Biochemist: The target is a polyketide cyclase/dehydrase from Solirubrobacterales: MATRTVDVVRPCAASREAVWELLADVSTWTEWGLFDEARLETPGPDEPQGVGARRLLRTDRARNLDEIFVHEPPHRLAWLVIKGSLPVRNLRSEVQLTEIPGGTEIWWRYSYEPRIFGTAWILDRNLKLFLADATRRLAVRAETGAPAADDD

The starting design is a 71-residue minibinder: DALEKFLDLFREFVKEHEDDDLSEEEAAEEFFKLVDENFGDDDMDFFIANIGYFIELFVELYRAWKRRKRR

Here is the predicted structure of the unmutated complex.
């Protein structure tokens, strides 16, 4: 089974630094994100939330422990899901922030290998929906200082 | 609810494929297409949000059904 990738791209009216402050601080993820619990489990050896940092992220539906392997402020953050709820291998995520006229372009992606061959298309759909919602919530929080409302 | 619909579709799926010898992979691909075709928006939203659970459930049910079928 080949590696699969899904992503979203969304413009945001906030500065790259404003978006980065939210994205790179896992403690904010319960405020703008989709998580019931989000905390630093193990600090990184150099930067507490930098490379090597491990984070716990939980909803009533999913529980992930991940580890930061790219931390390039203010524009690039990537992590590997070490333990997770989806039936996948090598699940990793990356966010890149690029300055654009009027704000920041957020590019958020996942890549993974399905554990159960033939389920890839629905896993892609699941991850794409999560990415779209998470990216929207990050953008709105950065733009307004307040959490996004749920859609419909 | 979405779980009840899932189980109903699974029962229909195995009945339709009783004489087929589909691999787990082939069965998963066909079954989840059937779910996509039959679920309304609200049930699909719940299903997608809980896809890890439903994939594991399908695998457990299908493996149990194949063991019973093969004796």
């Amino acid at each position: 089974m080949a590696t699969r990738t899904v992503d979203v791209v969304r413009p945001c009216a906030a500065s790259r630094e404003a978006v980065w402050e939210l994205l790179a601080d896992v403690s904010t993820w319960t405020e703008w994100g989709l998580f019931d619990e989000a905390r630093l489990e193990t600090p990184g050896p150099d930067e507490p939330q930098g490379v090597g940092a491990r984070r716990l992220l939980r909803t009533d539906r999913a529980r992930n422990l991940d580890e930061i392997f790219v931390h390039e402020p203010p524009h690039r953050l990537a992590w590997l899901v070490i333990k997770g709820s989806l039936p996948v291998r090598n699940l990793r995520s990356e966010v890149q922030l690029t300055e654009i006229p009027g704000g920041t372009e957020i590019w958020w992606r996942y890549s993974y290998e399905p554990r159960i061959f033939g389920t890839a298309w629905i896993l892609d759909r699941n991850l794409k929906l999560f990415l779209a919602d998470a990216t929207r919530r990050l953008a709105v929080r950065a733009e307004t200082g307040a959490p996004a409302a749920d859609d419909d | 609810d979405a779980l009840e619909k899932f189980l109903d579709l699974f029962r229909e799926f195995v009945k339709e494929h009783e004489d087929d010898d589909l691999s787990e992979e082939e069965a998963a691909e066909e079954f989840f297409k059937l779910v996509d075709e039959n679920f309304g928006d609200d049930d699909m939203d719940f299903f997608i949000a809980n896809i890890g659970y439903f994939i594991e459930l399908f695998v457990e049910l299908y493996r149990a059904w194949k063991r019973r079928k093969r004796r």

How does it sit?

Structural biologist: All structures and binding outcomes here are computed, not measured, and may be mistaken. From the binder's second helix, E25 rests against target F117 and G118, F32 meets target T119 and W121, and D36 forms a salt bridge with target R125. From its third helix, F47, I48 and I51 gather around target I122, while I55 reaches target P87, I116, T119 and L123. Binder A49 and N50 lie against target R61, and binder E56 pairs with target R115.

Biochemist: In the first round, does E25V/I48F/E56Y strengthen the binder's hold?

Structural biologist: No, predicted binding stays roughly where it was. Binder F48 adds contact with target R125 but loses the backbone hydrogen bond to target N126. Binder Y56 gives up the salt bridge, and V25 keeps only target F117. Gains and losses may cancel. The starting design remains the current lead.

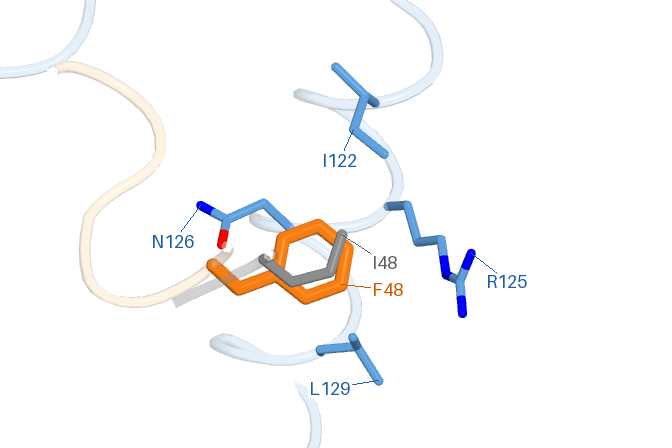
I48F is shown with the old side chain gray, the new one orange, and target I122, R125, N126 and L129 blue. Only one of the repeated predictions is pictured each time, with dashes for its possible hydrogen bonds; the description keeps to bonds found in a majority of the models.

Biochemist: Would A28S/I48A/A49G be preferred over the current lead?

Structural biologist: No, the lead is predicted to bind better. Binder I48 had touched target I122, N126 and L129, and A49 target R61. Trimming both removes surface, and glycine can loosen a helix, but the variant cannot be placed reliably, so the cause is uncertain.

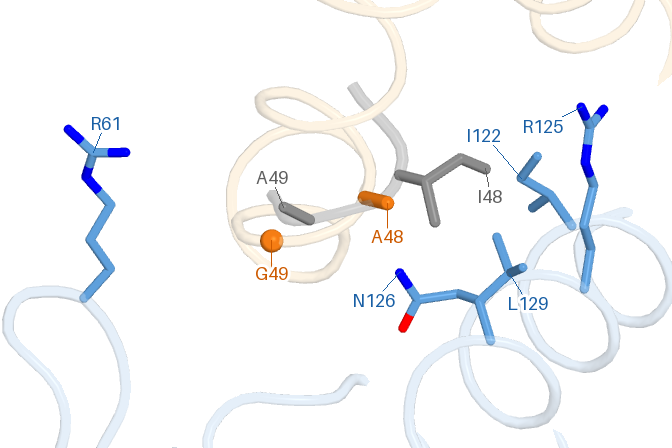
I48A/A49G is shown with target R61, I122, N126 and L129.

Biochemist: Would E29S/N50E help or hurt the interaction?

Structural biologist: Neither, really, in the predictions. Binder E50 adds a salt bridge to the existing contact with target R61, while position 29 stays peripheral. An exposed charge pair may barely repay the cost of shedding water. Neither edit is kept.

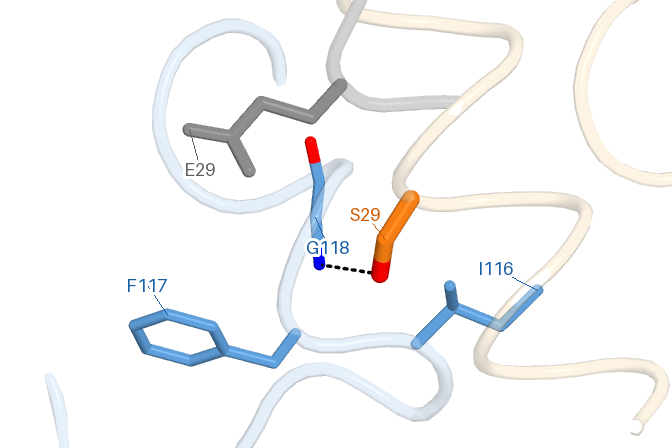
E29S appears beside target I116, F117 and G118.

Biochemist: Does A28I/F47L/I51V strengthen the hold?

Structural biologist: Yes, it strengthens predicted binding and becomes the current lead. Binder A28 only grazed the target, whereas I28 reaches I116 in a target loop. Binder L47 draws back from target I122, and V51 retains target I122 and N126. The added hydrophobic contact may help, though no edit is isolated.

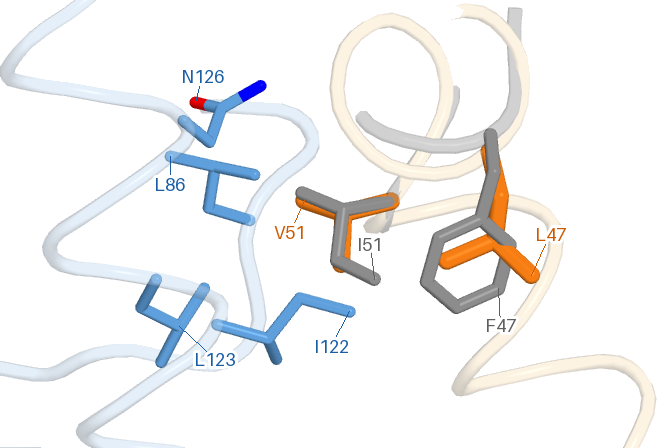
I51V/F47L is shown with target L86, I122, L123 and N126.

Biochemist: Would F46Y/I48A/V51L be preferred over that design?

Structural biologist: Yes, it is expected to bind better, and all three edits carry forward. Binder F46 had no stable partner, but Y46, with its added hydroxyl, hydrogen-bonds to target D60 and R61. Binder A48 keeps only target N126, while the longer L51 adds target L86 and L123. Polar bonds and hydrophobic packing could both contribute.

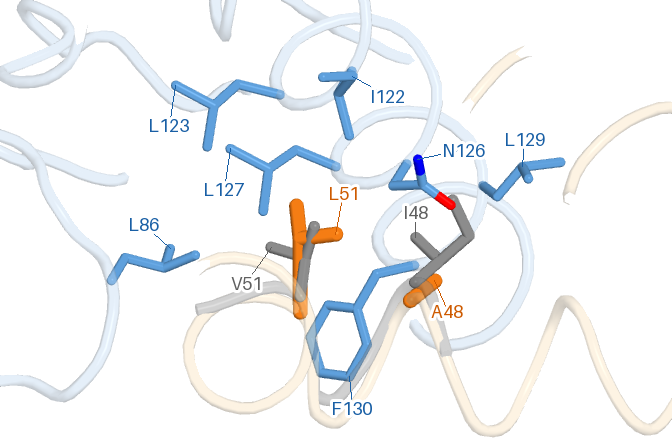
I48A/V51L is shown near target L86, I122, L123 and N126, with the old binder laid onto the new pose.

Biochemist: Would E25I/Y53N help or hurt?

Structural biologist: Hurt, by a large predicted margin. Binder Y53 lay against target R61 and hydrogen-bonded to it; N53 instead bonds to the backbone of target D60. Binder position 25 trades target F117 for I116. Losing an aromatic face against arginine may be costly, but either edit could be responsible.

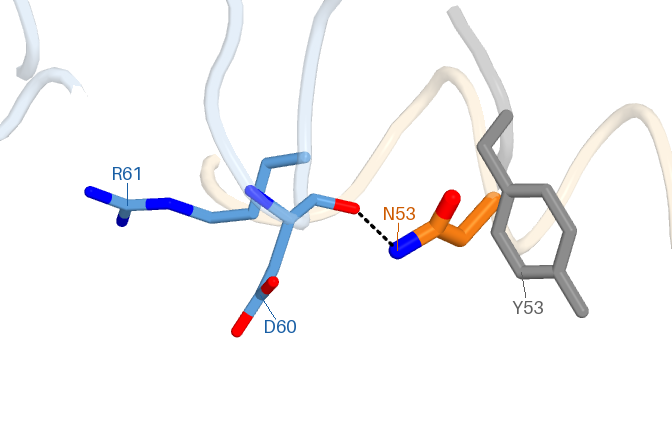
Y53N appears beside target D60 and R61.

Biochemist: Does I28T/Y53F/I55T tighten the hold?

Structural biologist: No, predicted binding gets far weaker, with no dependable placement to inspect. In the lead, binder I55 meets target P87, I28 skims the target's I116 region, and Y53 hydrogen-bonds to target R61. The threonines reduce hydrophobic surface and phenylalanine lacks the hydroxyl, any of which might matter.

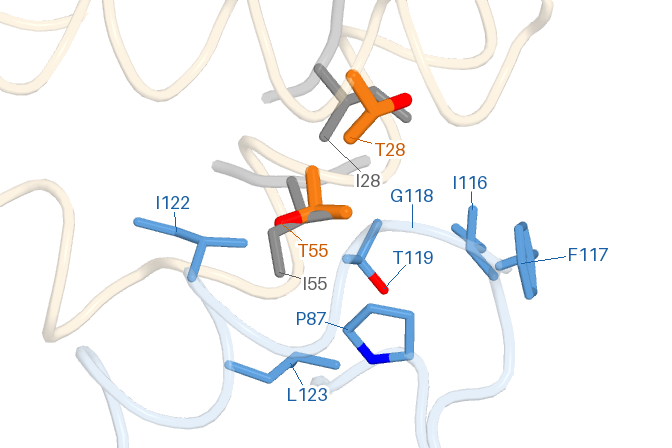
I55T/I28T is shown with target P87, I116, T119 and I122.

Biochemist: Would E16M/E25G be preferred for engaging the target?

Structural biologist: Yes, modelled binding improves, making this the current lead. Binder G25 only brushes target F117, where glutamate had rested, and binder I28 settles against target G118 and T119. Removing the side chain may let that loop fit more closely. Binder position 16, in the first helix, makes no lasting contact either way, though it could act indirectly.

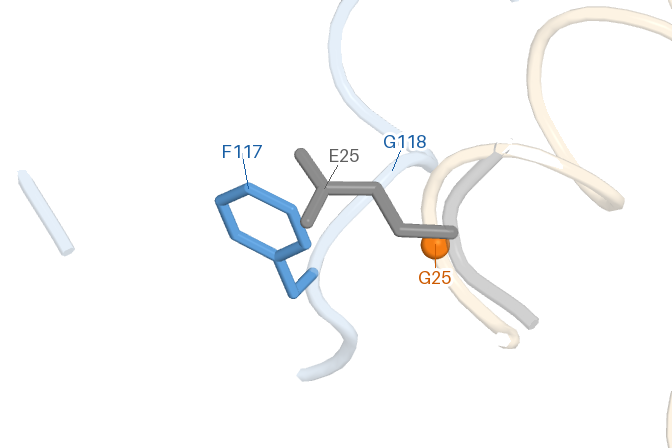
E25G appears beside target F117 and G118.

Biochemist: Would E29Q/V59L help or hurt?

Structural biologist: Hurt, according to the prediction. Binder Q29 meets target F117, L59 finds no stable partner, and the binder shifts. Its I28 leaves target G118 and T119 for I116, while its F32 and M44 replace K33 against target W121. That seating may be less favorable, and the lead stands.

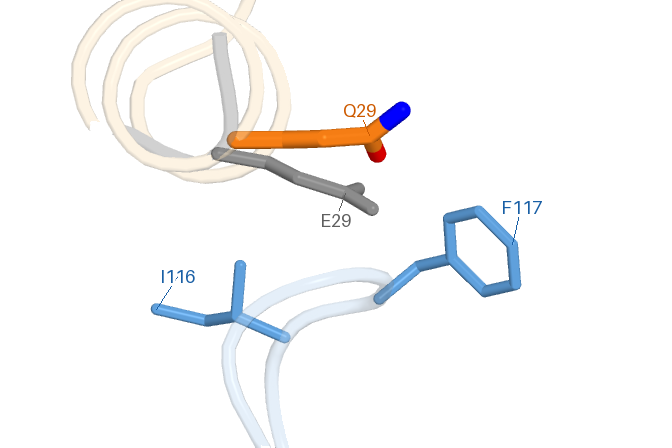
E29Q is shown near target I116 and F117, with the old binder laid onto the new pose.

Biochemist: Does E29Q/D45R strengthen binding?

Structural biologist: No, computed binding is about level, so the lead stays. Binder D45 sat near the like-charged target D133, whereas R45 forms salt bridges with target D133 and D151. Binder Q29 meets target G118. However, R45 also approaches the positive target R137, and binder I28 and L51 lose some packing, perhaps offsetting the gain.

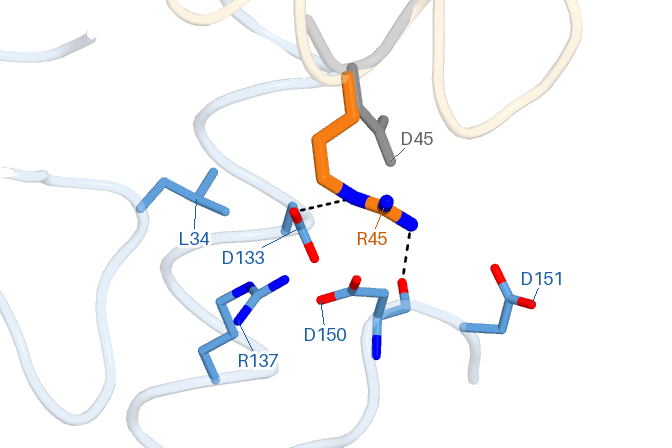
D45R is shown with target L34, D133, R137, D150 and D151.

Biochemist: Would L51V/E56N/W65Y be preferred over the current lead?

Structural biologist: No, the lead is predicted to bind far better. Shortening binder L51 loses target L86 and L123, and the binder shifts, pulling its I28 off target G118 and T119. Binder positions 56 and 65 have no persistent contact before or after, but could affect its helix, so valine cannot take the blame alone.

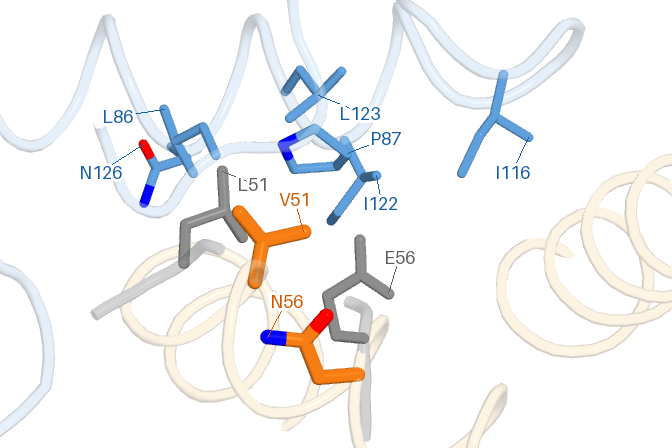
L51V/E56N appears with target L86, I122, L123 and N126.

Biochemist: Would E29H/F32I/K33V help or hurt?

Structural biologist: It is expected to hurt. Binder H29 hydrogen-bonds to the backbone of target F117 and I32 gains target W121, but V33 loses that tryptophan. The binder again shifts, with its I28 leaving target G118 and T119. The new contacts apparently fail to make up for those displaced.

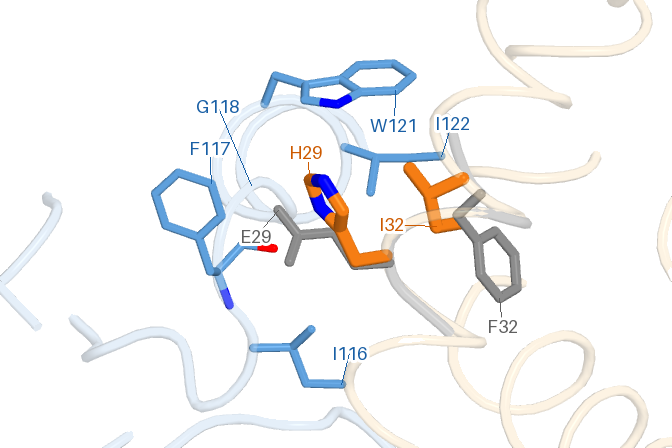
F32I/E29H is shown near target F117, W121 and I122, with the old binder laid onto the new pose.

Biochemist: Does D41E/D42S strengthen the hold?

Structural biologist: No, predicted binding hardly moves, and the lead is unchanged. Binder D41 only skimmed target D152, and neither new side chain engages the target consistently, which fits their peripheral location.

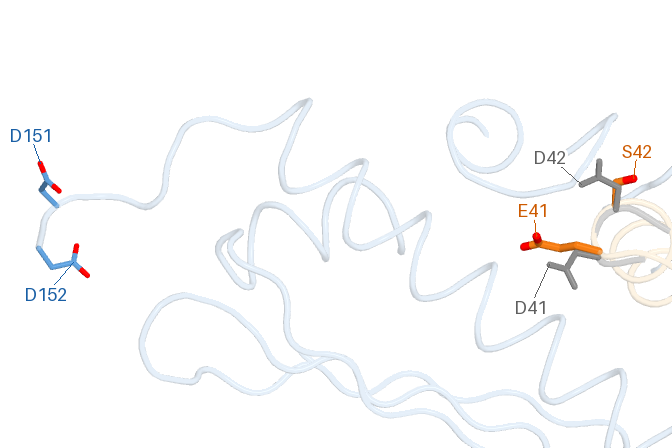
D41E/D42S appears with target D151 and D152.

Biochemist: Would D36E/D41E/D45R be preferred over the current lead?

Structural biologist: No; neither is predicted to bind better. Binder E36 preserves the salt bridge to target R125 but loses target W121, and E41 has no regular partner. Binder R45 turns repulsion from target D133 into a salt bridge, although it sits near target R136. These effects may balance.

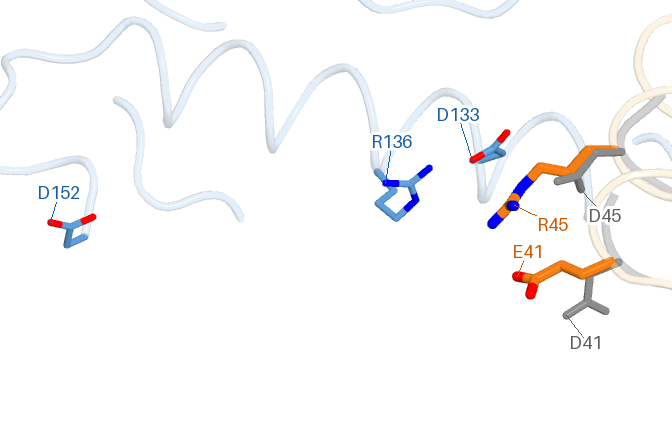
D45R/D41E is shown with target D133, R136 and D152.

Biochemist: Would just D36E/D41E help or hurt?

Structural biologist: Hurt, as modelled. Binder E36 again loses target W121 while retaining its salt bridge. This variant differs from the previous one only in lacking D45R, which suggests that the arginine compensates for a cost of the paired glutamates.

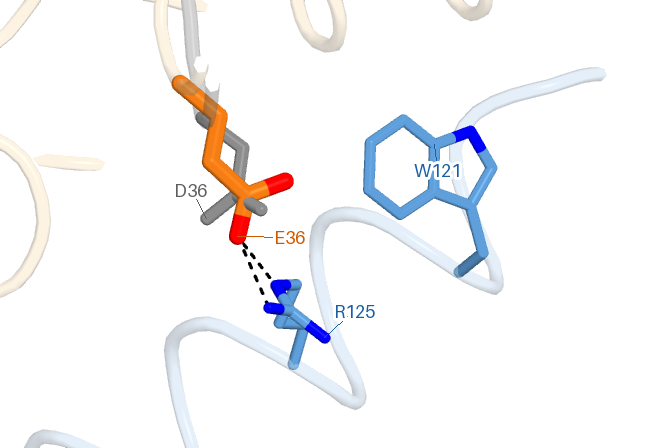
D36E appears beside target W121 and R125.

Biochemist: Does D42S/D45R/L51V strengthen binding?

Structural biologist: Yes, predicted binding is stronger, and this becomes the current lead. Binder R45 pairs with target D133 and D151, while S42 stays unengaged. Binder V51 retains only target N126, but I55 now covers target I122 and L123. Better charge matching plausibly helps, and that replacement packing may explain why valine is tolerated here.

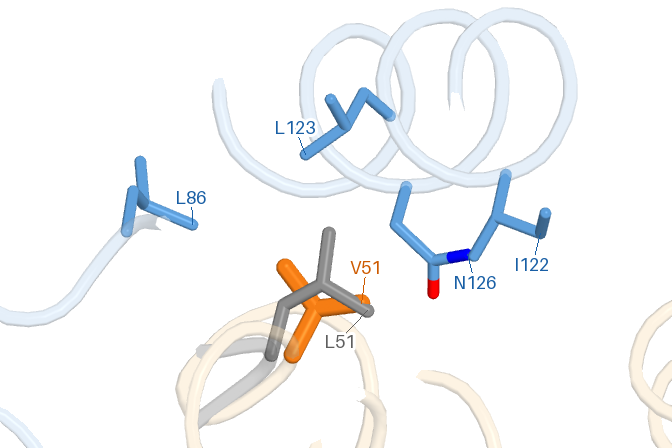
L51V is shown with target L86, I122, L123 and N126.

Biochemist: Would E29Q/V59L be preferred on this background?

Structural biologist: Yes, now it is predicted to bind better, and both edits are kept. Binder Q29 rests on target G118, which glutamate only grazed, and L59 reaches target I116, where valine had no stable contact. Binder I28 gains target I122, and F32 gains target W121. The same pair was unfavorable earlier, so its value appears to depend on the surrounding residues.

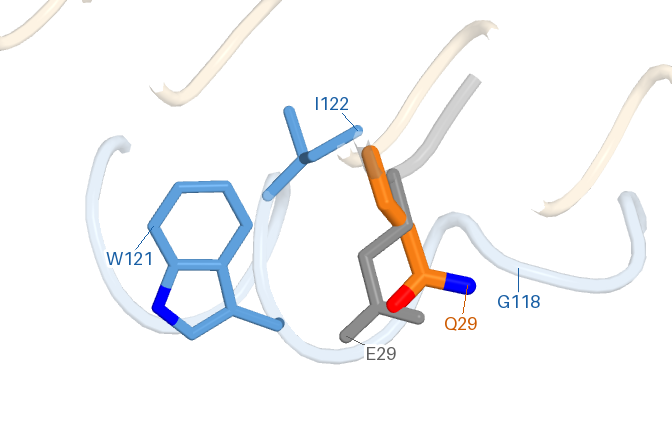
E29Q appears with target G118, W121 and I122.

Biochemist: Would L3I/D41E help or hurt?

Structural biologist: Neither, by the prediction, so both are left out. Binder position 3 just brushes target R61 with either side chain. Binder E41 approaches the like-charged target D151, while binder R45 gains a hydrogen bond to that residue's backbone, possibly an even trade.

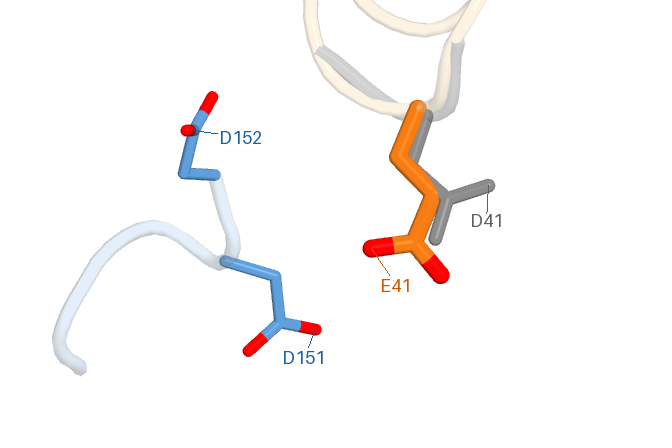
D41E is shown beside target D151 and D152.

Biochemist: Which design comes out best overall?

Structural biologist: The one carrying E16M/E25G/A28I/E29Q/D42S/D45R/F46Y/F47L/I48A/I51V/V59L. It is predicted to bind far better than the start, with a confidently modelled interface. Its sequence is: DALEKFLDLFREFVKMHEDDDLSEGEAIQEFFKLVDENFGDSDMRYLAANVGYFIELFLELYRAWKRRKRR

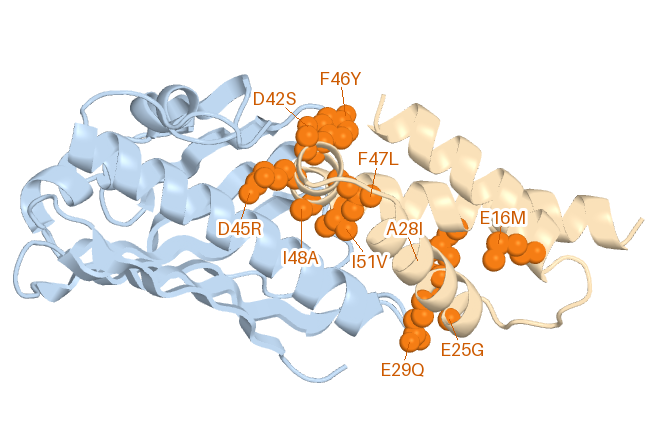
The whole final complex shows the target in pale blue and the binder in pale orange, with side chains that differ from the start as orange spheres.

Biochemist: What does this target want from a binder?

Structural biologist: The predictions favor hydrophobic coverage of target I116, W121, I122 and L123, supplied by binder I28, F32, I55 and L59, with binder K33 also against the tryptophan. Compact binder A48 and V51 suffice against target N126, and binder A49 meets target F130. Binder G25 and Q29 suit the target loop around G118.

Around that patch, they favor matched polar groups: binder D36 opposite target R125, binder R45 opposite target D133 and D151, and binder Y46, N50 and Y53 offering hydrogen bonds and packing along target T59 to R61.

They discourage threonines at binder 28 and 55, losing the tyrosine at 53, and combinations that shift the binder and pull its K33 off target W121. Those warnings come from grouped edits, and choices at binder 29, 51 and 59 especially need judging alongside their neighbors.